# Designing a minibinder against a DUF3892 domain

An arginine on a loop marked one edge of the binding site on this target, a DUF3892 domain-containing protein from Eubacteriales. Arginine offers a binder both a positively charged tip to pair with and a long aliphatic stem to pack against. The starting design, a helical minibinder of 67 residues, used both.

Target sequence: MRAIQIALKVGCRNSNCPVDIDTIYIKGERLDGFYKKETVYDYVRDHSRSIQVDLFPNPDLLPALTDTGEKYVVSAKDERSVDYLMRLPRA

Starting binder: SEEERYEAEIADLEDEINEVEPSLRRARRSGNDPGNRELIRMYQTLLRNLRIELRRVRRELREARQQ

Co-folded model of the target and the binder:
């Protein structure tokens, strides 16, 4: 499946931080809709390599936790550049 | 062959269903918070669509075998 769009938390419209995502649009043969980032976290935790960002080179979504245990997703651990997930169209 | 393509697709669909069903059972045991309910609904949608496709491909295979 592919992540094709993101929506950010209220007040975070200009953020490039993956933790500030509210919902992600997931599209594939079986699913088509917006899901909370925590739901996407739970899914990819249990189904590794199941969702890619719909932007070349199509990296996998990875589960991540903040120091306080907030669930979110990233596409890479490279902090030197904007994560590919954050480059998707914003709702 | 067409039959072999349908048989492979059926096997793949059955494997997907078998992967998702335990995940749905785990989610149902994990609590009743709004986030967990969304996860349950997502797995239910996934299984529904997999089962619809499985019925369709099984029908196509039966029709192919009758030719």
């Amino acid at each position: 499946m592919r992540a094709i769009q993101i929506a950010l938390k209220v007040g975070c419209r200009n953020s490039n931080c993956p933790v500030d995502i509210d919902t992600i649009y997931i599209k594939g043969e079986r699913l088509d809709g917006f899901y909370k980032k925590e739901t996407v976290y739970d899914y990819v935790r249990d189904h590794s390599r199941s969702i890619q960002v719909d932007l070349f080179p199509n990296p996998d979504l990875l589960p991540a936790l903040t120091d306080t245990g907030e669930k979110y997703v990233v596409s890479a651990k490279d902090e030197r550049s904007v994560d590919y997930l954050m480059r998707l169209p914003r709702a | 062959s067409e039959e072999e393509r349908y048989e492979a697709e059926i096997a793949d669909l059955e494997d997907e269903i078998n992967e998702v069903e335990p995940s749905l059972r785990r989610a149902r045991r994990s609590g009743n918070d709004p986030g967990n309910r969304e996860l349950i609904r997502m797995y239910q949608t996934l299984l529904r669509n997999l089962r619809i496709e499985l019925r369709r491909v099984r029908r196509e295979l039966r029709e192919a075998r009758q030719q």

All structures and effects on binding described here were computed, not measured.

That arginine, target Arg30, formed a salt bridge with binder Glu16 and lay against binder Leu46, Asn49 and Leu50. The binder's second helix also covered target Leu31, Tyr35, Thr39 and Tyr43, while its first helix reached target Asp46 and His47. Each variant was compared with the template, meaning the best design so far. Substitutions always refer to the binder.

## Variant 1: p.Leu13Arg and p.Leu39Met

With p.Leu13Arg and p.Leu39Met, predicted binding was much weaker. Binder Leu13 had only grazed target Arg30, and Leu39 had packed against target Thr39 and Asp42. The variant had no reliable modelled pose, so its contacts were unknown. A new positive charge near Arg30 may have been repelled, or flexible methionine may have fitted less well than leucine.

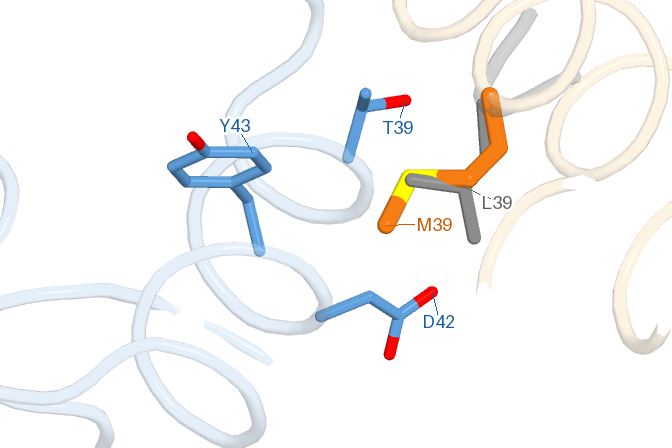
The p.Leu39Met site with target Thr39, Asp42 and Tyr43, with the old side chain in gray, the new one in orange and target residues in blue. Throughout, dashed lines are the polar contacts of just the one model drawn; the text counts only contacts that most of the models share.

## Variant 2: p.Glu19Leu and p.Arg26Tyr

The pair p.Glu19Leu and p.Arg26Tyr was predicted to destabilize the complex severely. In the template, binder Glu19 rested on target His47, and Arg26 formed a salt bridge with target Asp46. No dependable pose emerged for the variant. Tyrosine cannot preserve an ion pair and leucine offers histidine no polar partner, so either could have contributed.

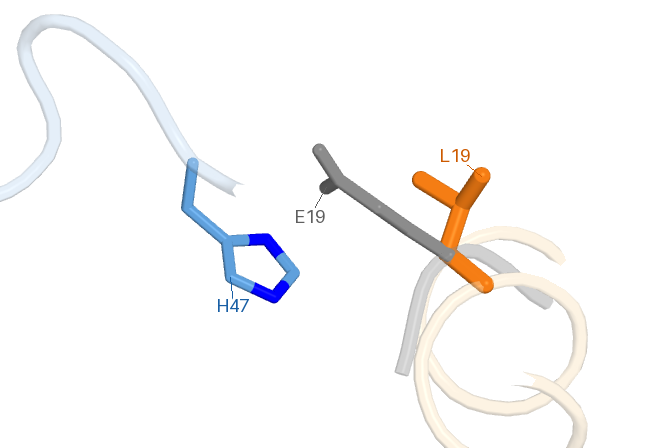
The p.Glu19Leu substitution beside target His47.

## Variant 3: p.Leu46Asn and p.Glu53Asn

Combining p.Leu46Asn with p.Glu53Asn made predicted binding far weaker. Binder Leu46 had packed against target Arg30 and Tyr43, whereas Glu53 had made only marginal contact with Arg30. The variant could not be placed with confidence. A polar amide probably suited the leucine's hydrophobic surroundings poorly, although losing a negative charge near Arg30 may also have mattered.

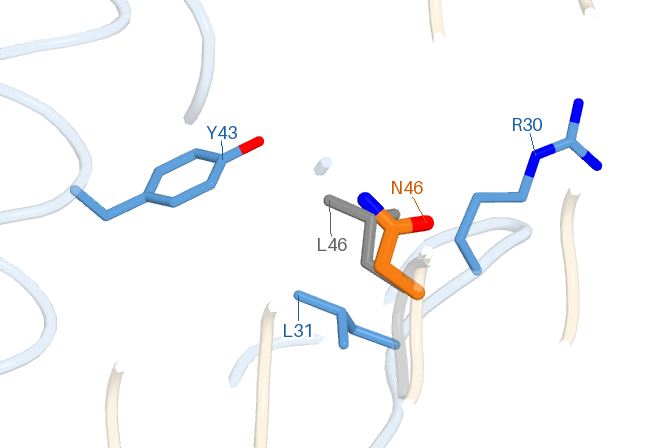
The p.Leu46Asn substitution, overlaid on the template's pose, with target Arg30, Leu31 and Tyr43.

## Variant 4: p.Leu13Ile and p.Glu38Asp

Predicted binding was weaker with p.Leu13Ile and p.Glu38Asp. Binder Ile13 brushed target Arg30 just as leucine had. Binder Glu38 had packed against target Tyr35, Lys36 and Thr39, hydrogen bonding to Thr39 and the Lys36 backbone. Aspartate, one methylene shorter, kept those bonds but packed only against Thr39. This made it the likelier cause, though the pair did not isolate it.

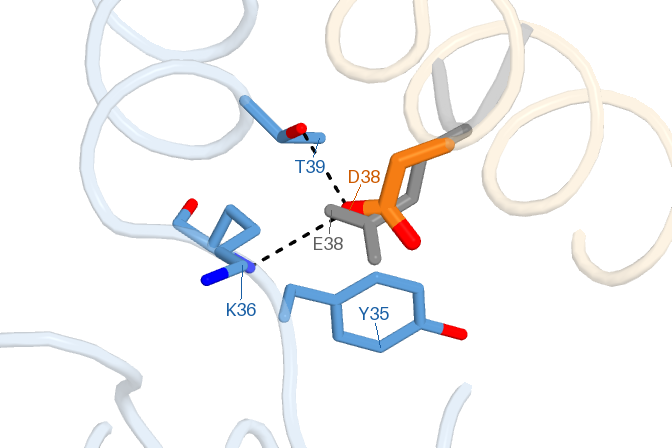
The p.Glu38Asp substitution with target Tyr35, Lys36 and Thr39.

## Variant 5: p.Leu50Phe

On its own, p.Leu50Phe was predicted to destabilize the complex. Phenylalanine lay against target Arg30 as leucine had, but binder Glu16 lost its salt bridge to that arginine, and binder Met42 lost contact with target Thr39. The bulky, rigid ring may have disturbed the fit of its neighbours.

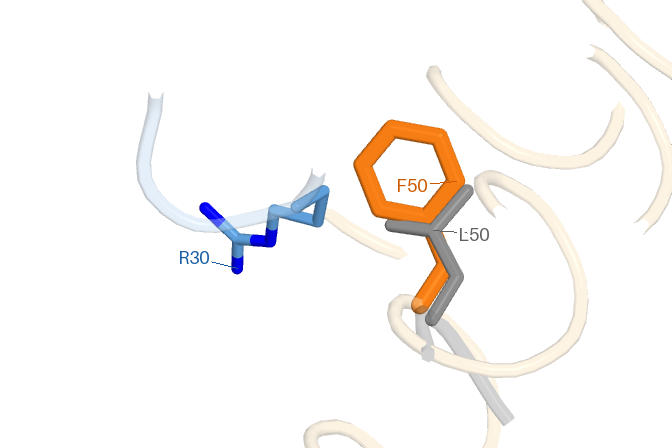
The p.Leu50Phe substitution next to target Arg30.

## Variant 6: p.Glu38Val

The substitution p.Glu38Val left predicted binding much weaker. No trustworthy pose was found. Valine is short and branched, and its side chain cannot form the hydrogen bonds that glutamate made to target Thr39 and the Lys36 backbone. It probably also lacked the reach to pack on target Tyr35.

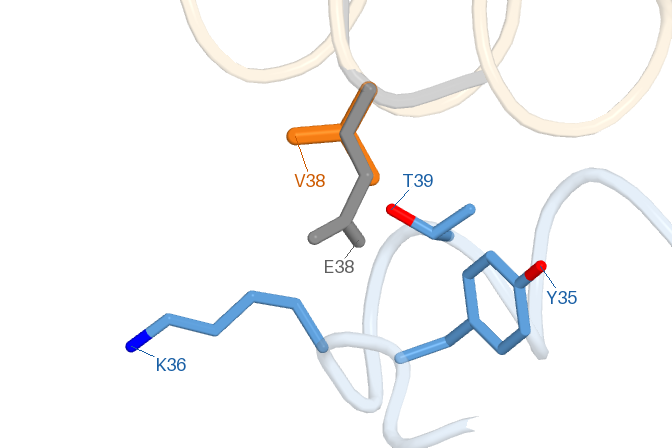
The p.Glu38Val substitution, overlaid on the template's pose, with target Tyr35, Lys36 and Thr39.

## Variant 7: p.Glu16Asp

Predicted binding was essentially unchanged by p.Glu16Asp. The shorter acid gave up the salt bridge and scarcely reached target Arg30, while binder Glu19 gained a hydrogen bond to target His47. The changes may have offset each other, or this salt bridge may have contributed little. The template was retained.

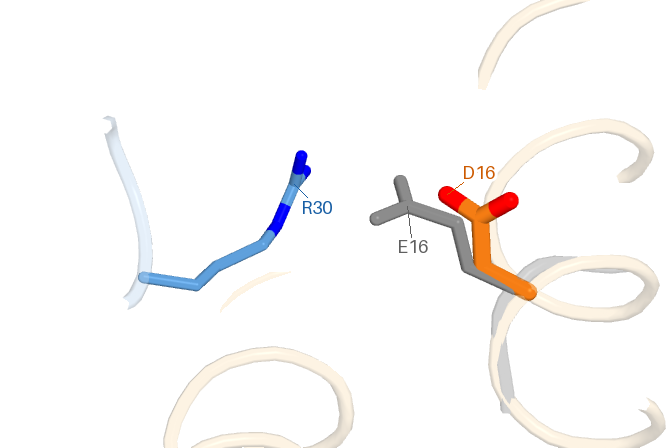
The p.Glu16Asp substitution near target Arg30.

## Variant 8: p.Glu19Ser and p.Leu46Tyr

Together, p.Glu19Ser and p.Leu46Tyr gave weaker predicted binding. The pose was too uncertain to show new contacts. Serine may have been too short to replace glutamate against target His47, and tyrosine too large for the leucine's place against target Arg30 and Tyr43. Their effects could not be separated.

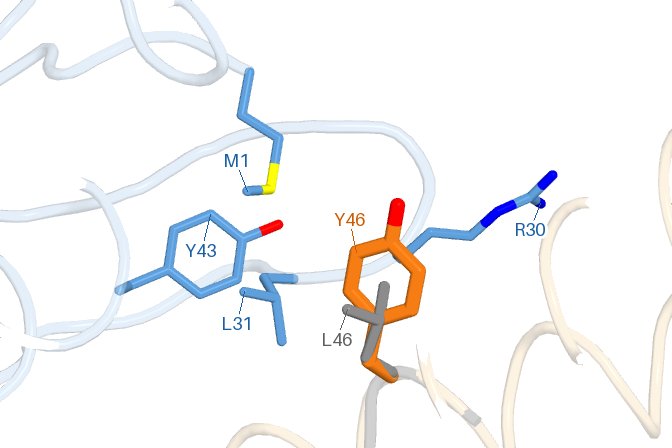
The p.Leu46Tyr substitution among target Met1, Arg30, Leu31 and Tyr43.

## Variant 9: p.Glu38Gln

With p.Glu38Gln, predicted binding stayed about the same. Glutamine reproduced the packing on target Tyr35, Lys36 and Thr39, along with the hydrogen bonds to Thr39 and the Lys36 backbone. Since it matches glutamate in length but is neutral, reach and hydrogen bonding appeared to matter more here than charge. The template kept Glu38.

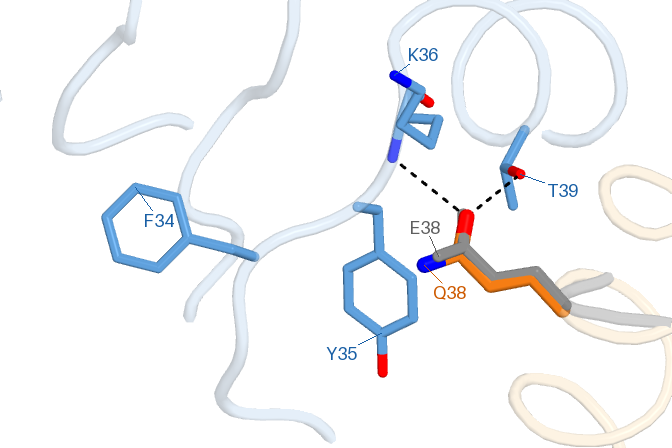
The p.Glu38Gln substitution with target Phe34, Tyr35, Lys36 and Thr39.

## Variant 10: p.Glu53His

The substitution p.Glu53His was predicted to leave the stability of the complex much as it was. Histidine formed a hydrogen bond to target Arg30, which glutamate had hardly contacted. Polar contacts at the edge of an interface compete with water, which may explain why this one brought no clear gain. It was not adopted.

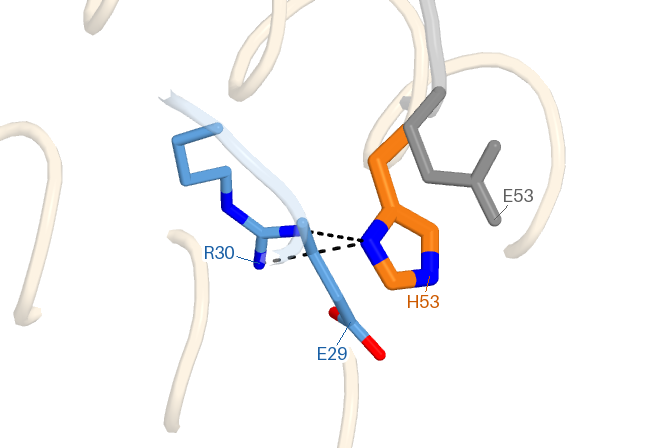
The p.Glu53His substitution near target Glu29 and Arg30.

## Variant 11: p.Gly35Thr and p.Tyr43His

The pair p.Gly35Thr and p.Tyr43His was predicted to stabilize the complex. Binder Gly35 had barely met target Thr39, whereas threonine packed against both it and target Glu38. Binder His43 kept the former tyrosine's packing on target Tyr43 and its hydrogen bond to target His47. Nearby, binder Leu39 gained contact with target Tyr43, while Met42 lost contact with target Thr39.

Threonine may have filled a gap, and the smaller ring may have eased packing, but neither was tested alone. This variant became the template.

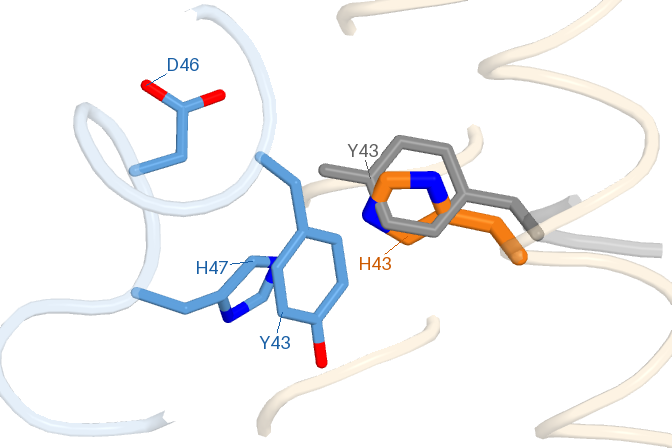
The p.Tyr43His substitution with target Tyr43, Asp46 and His47.

## Variant 12: p.Glu38Asp

Introduced alone, p.Glu38Asp made predicted binding much weaker. Aspartate retained its packing and hydrogen bond with target Thr39, but lost target Tyr35 and the bond to the Lys36 backbone. Shortening this side chain was therefore enough to do harm, which supported the reading of variant 4.

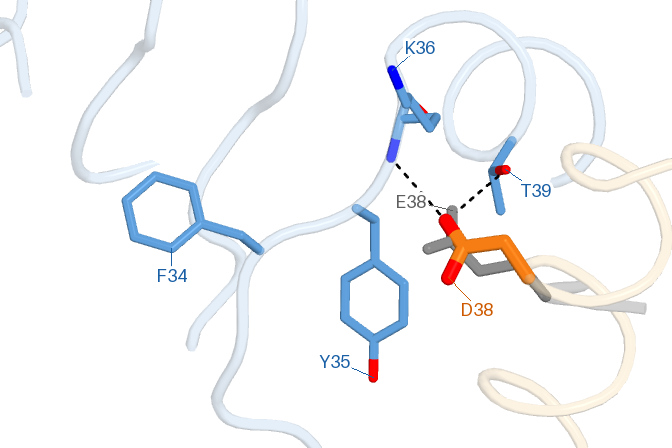
The p.Glu38Asp substitution with target Phe34, Tyr35, Lys36 and Thr39.

## Variant 13: p.Glu16Asp and p.Leu50Met

Predicted binding was stronger with p.Glu16Asp and p.Leu50Met. This time binder Asp16 kept the salt bridge to target Arg30, and Met50 replaced leucine against the same residue. Binder Glu53 also gained a salt bridge to Arg30, although it came close to the like charge of target Glu29.

Flexible methionine may have let the arginine settle between the acids, as rigid phenylalanine apparently had not. However, p.Glu16Asp had been neutral only on an earlier template, so the credit stayed with the pair. Both were carried forward.

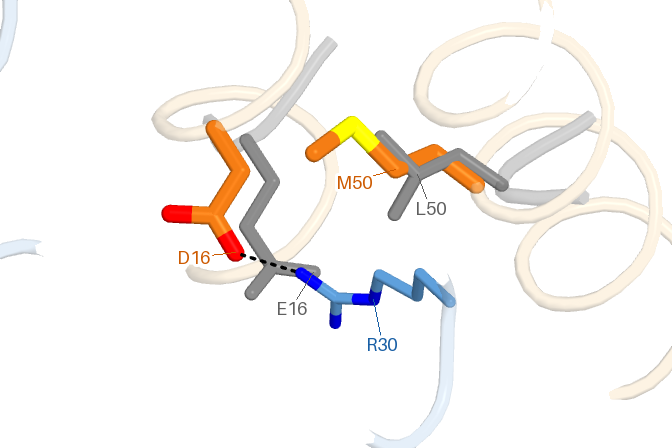
The p.Glu16Asp and p.Leu50Met substitutions around target Arg30.

## Variant 14: p.Val20Ile

The single substitution p.Val20Ile was predicted to stabilize the complex. Binder Val20 had only skimmed target His47. Isoleucine, larger by one methylene, packed against target Tyr43 and probably buried more of its aromatic ring. The template now included Ile20.

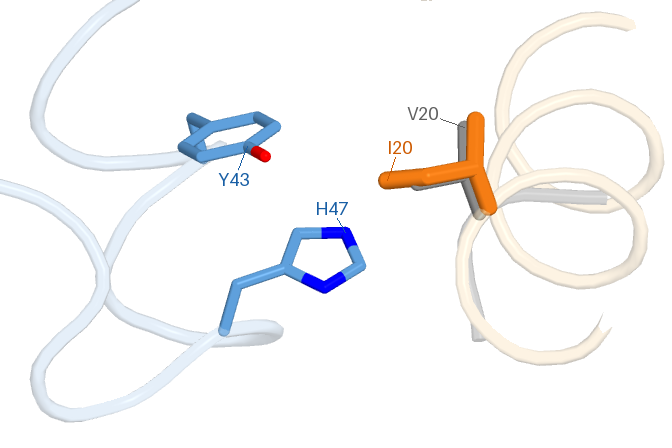
The p.Val20Ile substitution with target Tyr43 and His47.

## Variant 15: p.Glu38Asp

On this template, p.Glu38Asp gave far weaker predicted binding. Aspartate held the hydrogen bonds to target Thr39 and the Lys36 backbone but lost the packing on target Tyr35. Binder Thr35 exchanged its packing on Thr39 for a backbone hydrogen bond, and binder Arg41 gained contacts with Tyr35 and the target Phe34 backbone. These did not compensate. Every Asp38 variant had lost this position's contact with Tyr35, suggesting that hydrogen bonds alone were insufficient.

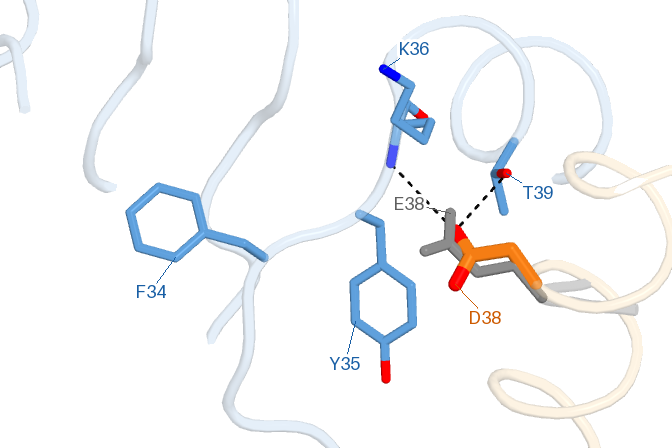
The p.Glu38Asp substitution beside target Phe34, Tyr35, Lys36 and Thr39.

## Variant 16: p.Leu13Glu and p.Asp16Leu

The combination of p.Leu13Glu and p.Asp16Leu was predicted to destabilize the complex greatly. Binder Asp16 had formed a salt bridge with target Arg30, while Leu13 lay at the fringe of that residue. The variant yielded no credible pose. Moving the acid one helical turn away may have deprived the arginine of nearby negative charge, but either substitution could have been responsible.

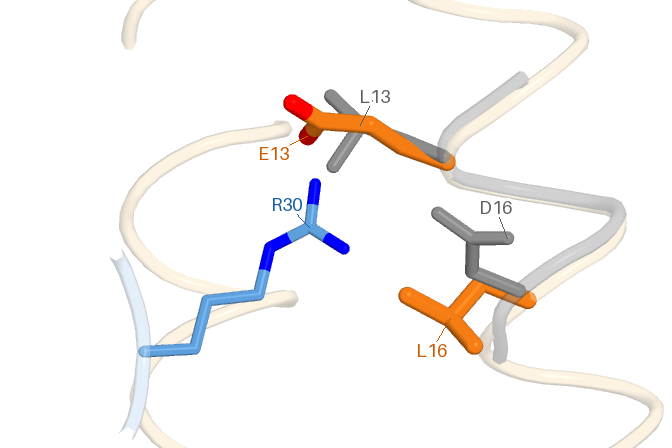
The p.Leu13Glu and p.Asp16Leu substitutions, overlaid on the template's pose, with target Arg30.

## The resulting design

Variant 14 was the best design overall. It carried p.Glu16Asp, p.Val20Ile, p.Gly35Thr, p.Tyr43His and p.Leu50Met. Its predicted binding was much stronger than that of the starting design, and its interface was modelled with confidence.

Final binder: SEEERYEAEIADLEDDINEIEPSLRRARRSGNDPTNRELIRMHQTLLRNMRIELRRVRRELREARQQ

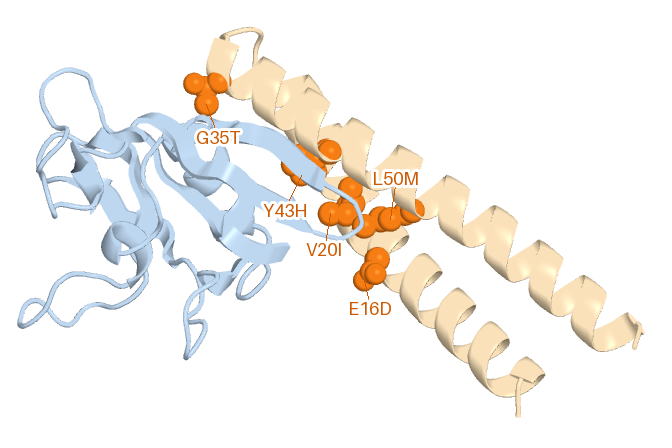
The whole final complex, with the target in pale blue, the binder in pale orange and side chains that differ from the start as orange spheres.

## What the target asked of a binder

The clearest preference in the predictions was for a long, hydrogen-bonding side chain at binder position 38. Glutamate, or glutamine on the starting template, reached target Tyr35 while bonding to Thr39 and the Lys36 backbone. Aspartate and valine were disfavored.

Around target Arg30, the predictions favored acids near the charge and nonaromatic hydrophobic side chains alongside. The best design supplied Asp16 and Glu53, with Leu46 and Met50, although histidine had been tolerated at position 53. Phenylalanine at position 50 was disfavored, as were paired substitutions that replaced Leu46, put a charge at position 13 or made position 16 nonpolar.

Across the target's helical face, the predictions favored close packing. Binder Ile20 joined Leu39, Met42, His43 and Leu46 on target Tyr43, and Thr35, adopted together with His43, lay against target Glu38 and Thr39. At the polar rim, binder Glu19 and Ser23 bonded to target His47, and Arg26 paired with target Asp46. The predictions favored keeping those polar partners, although Ser23 was never varied and the other two were changed only in pairs.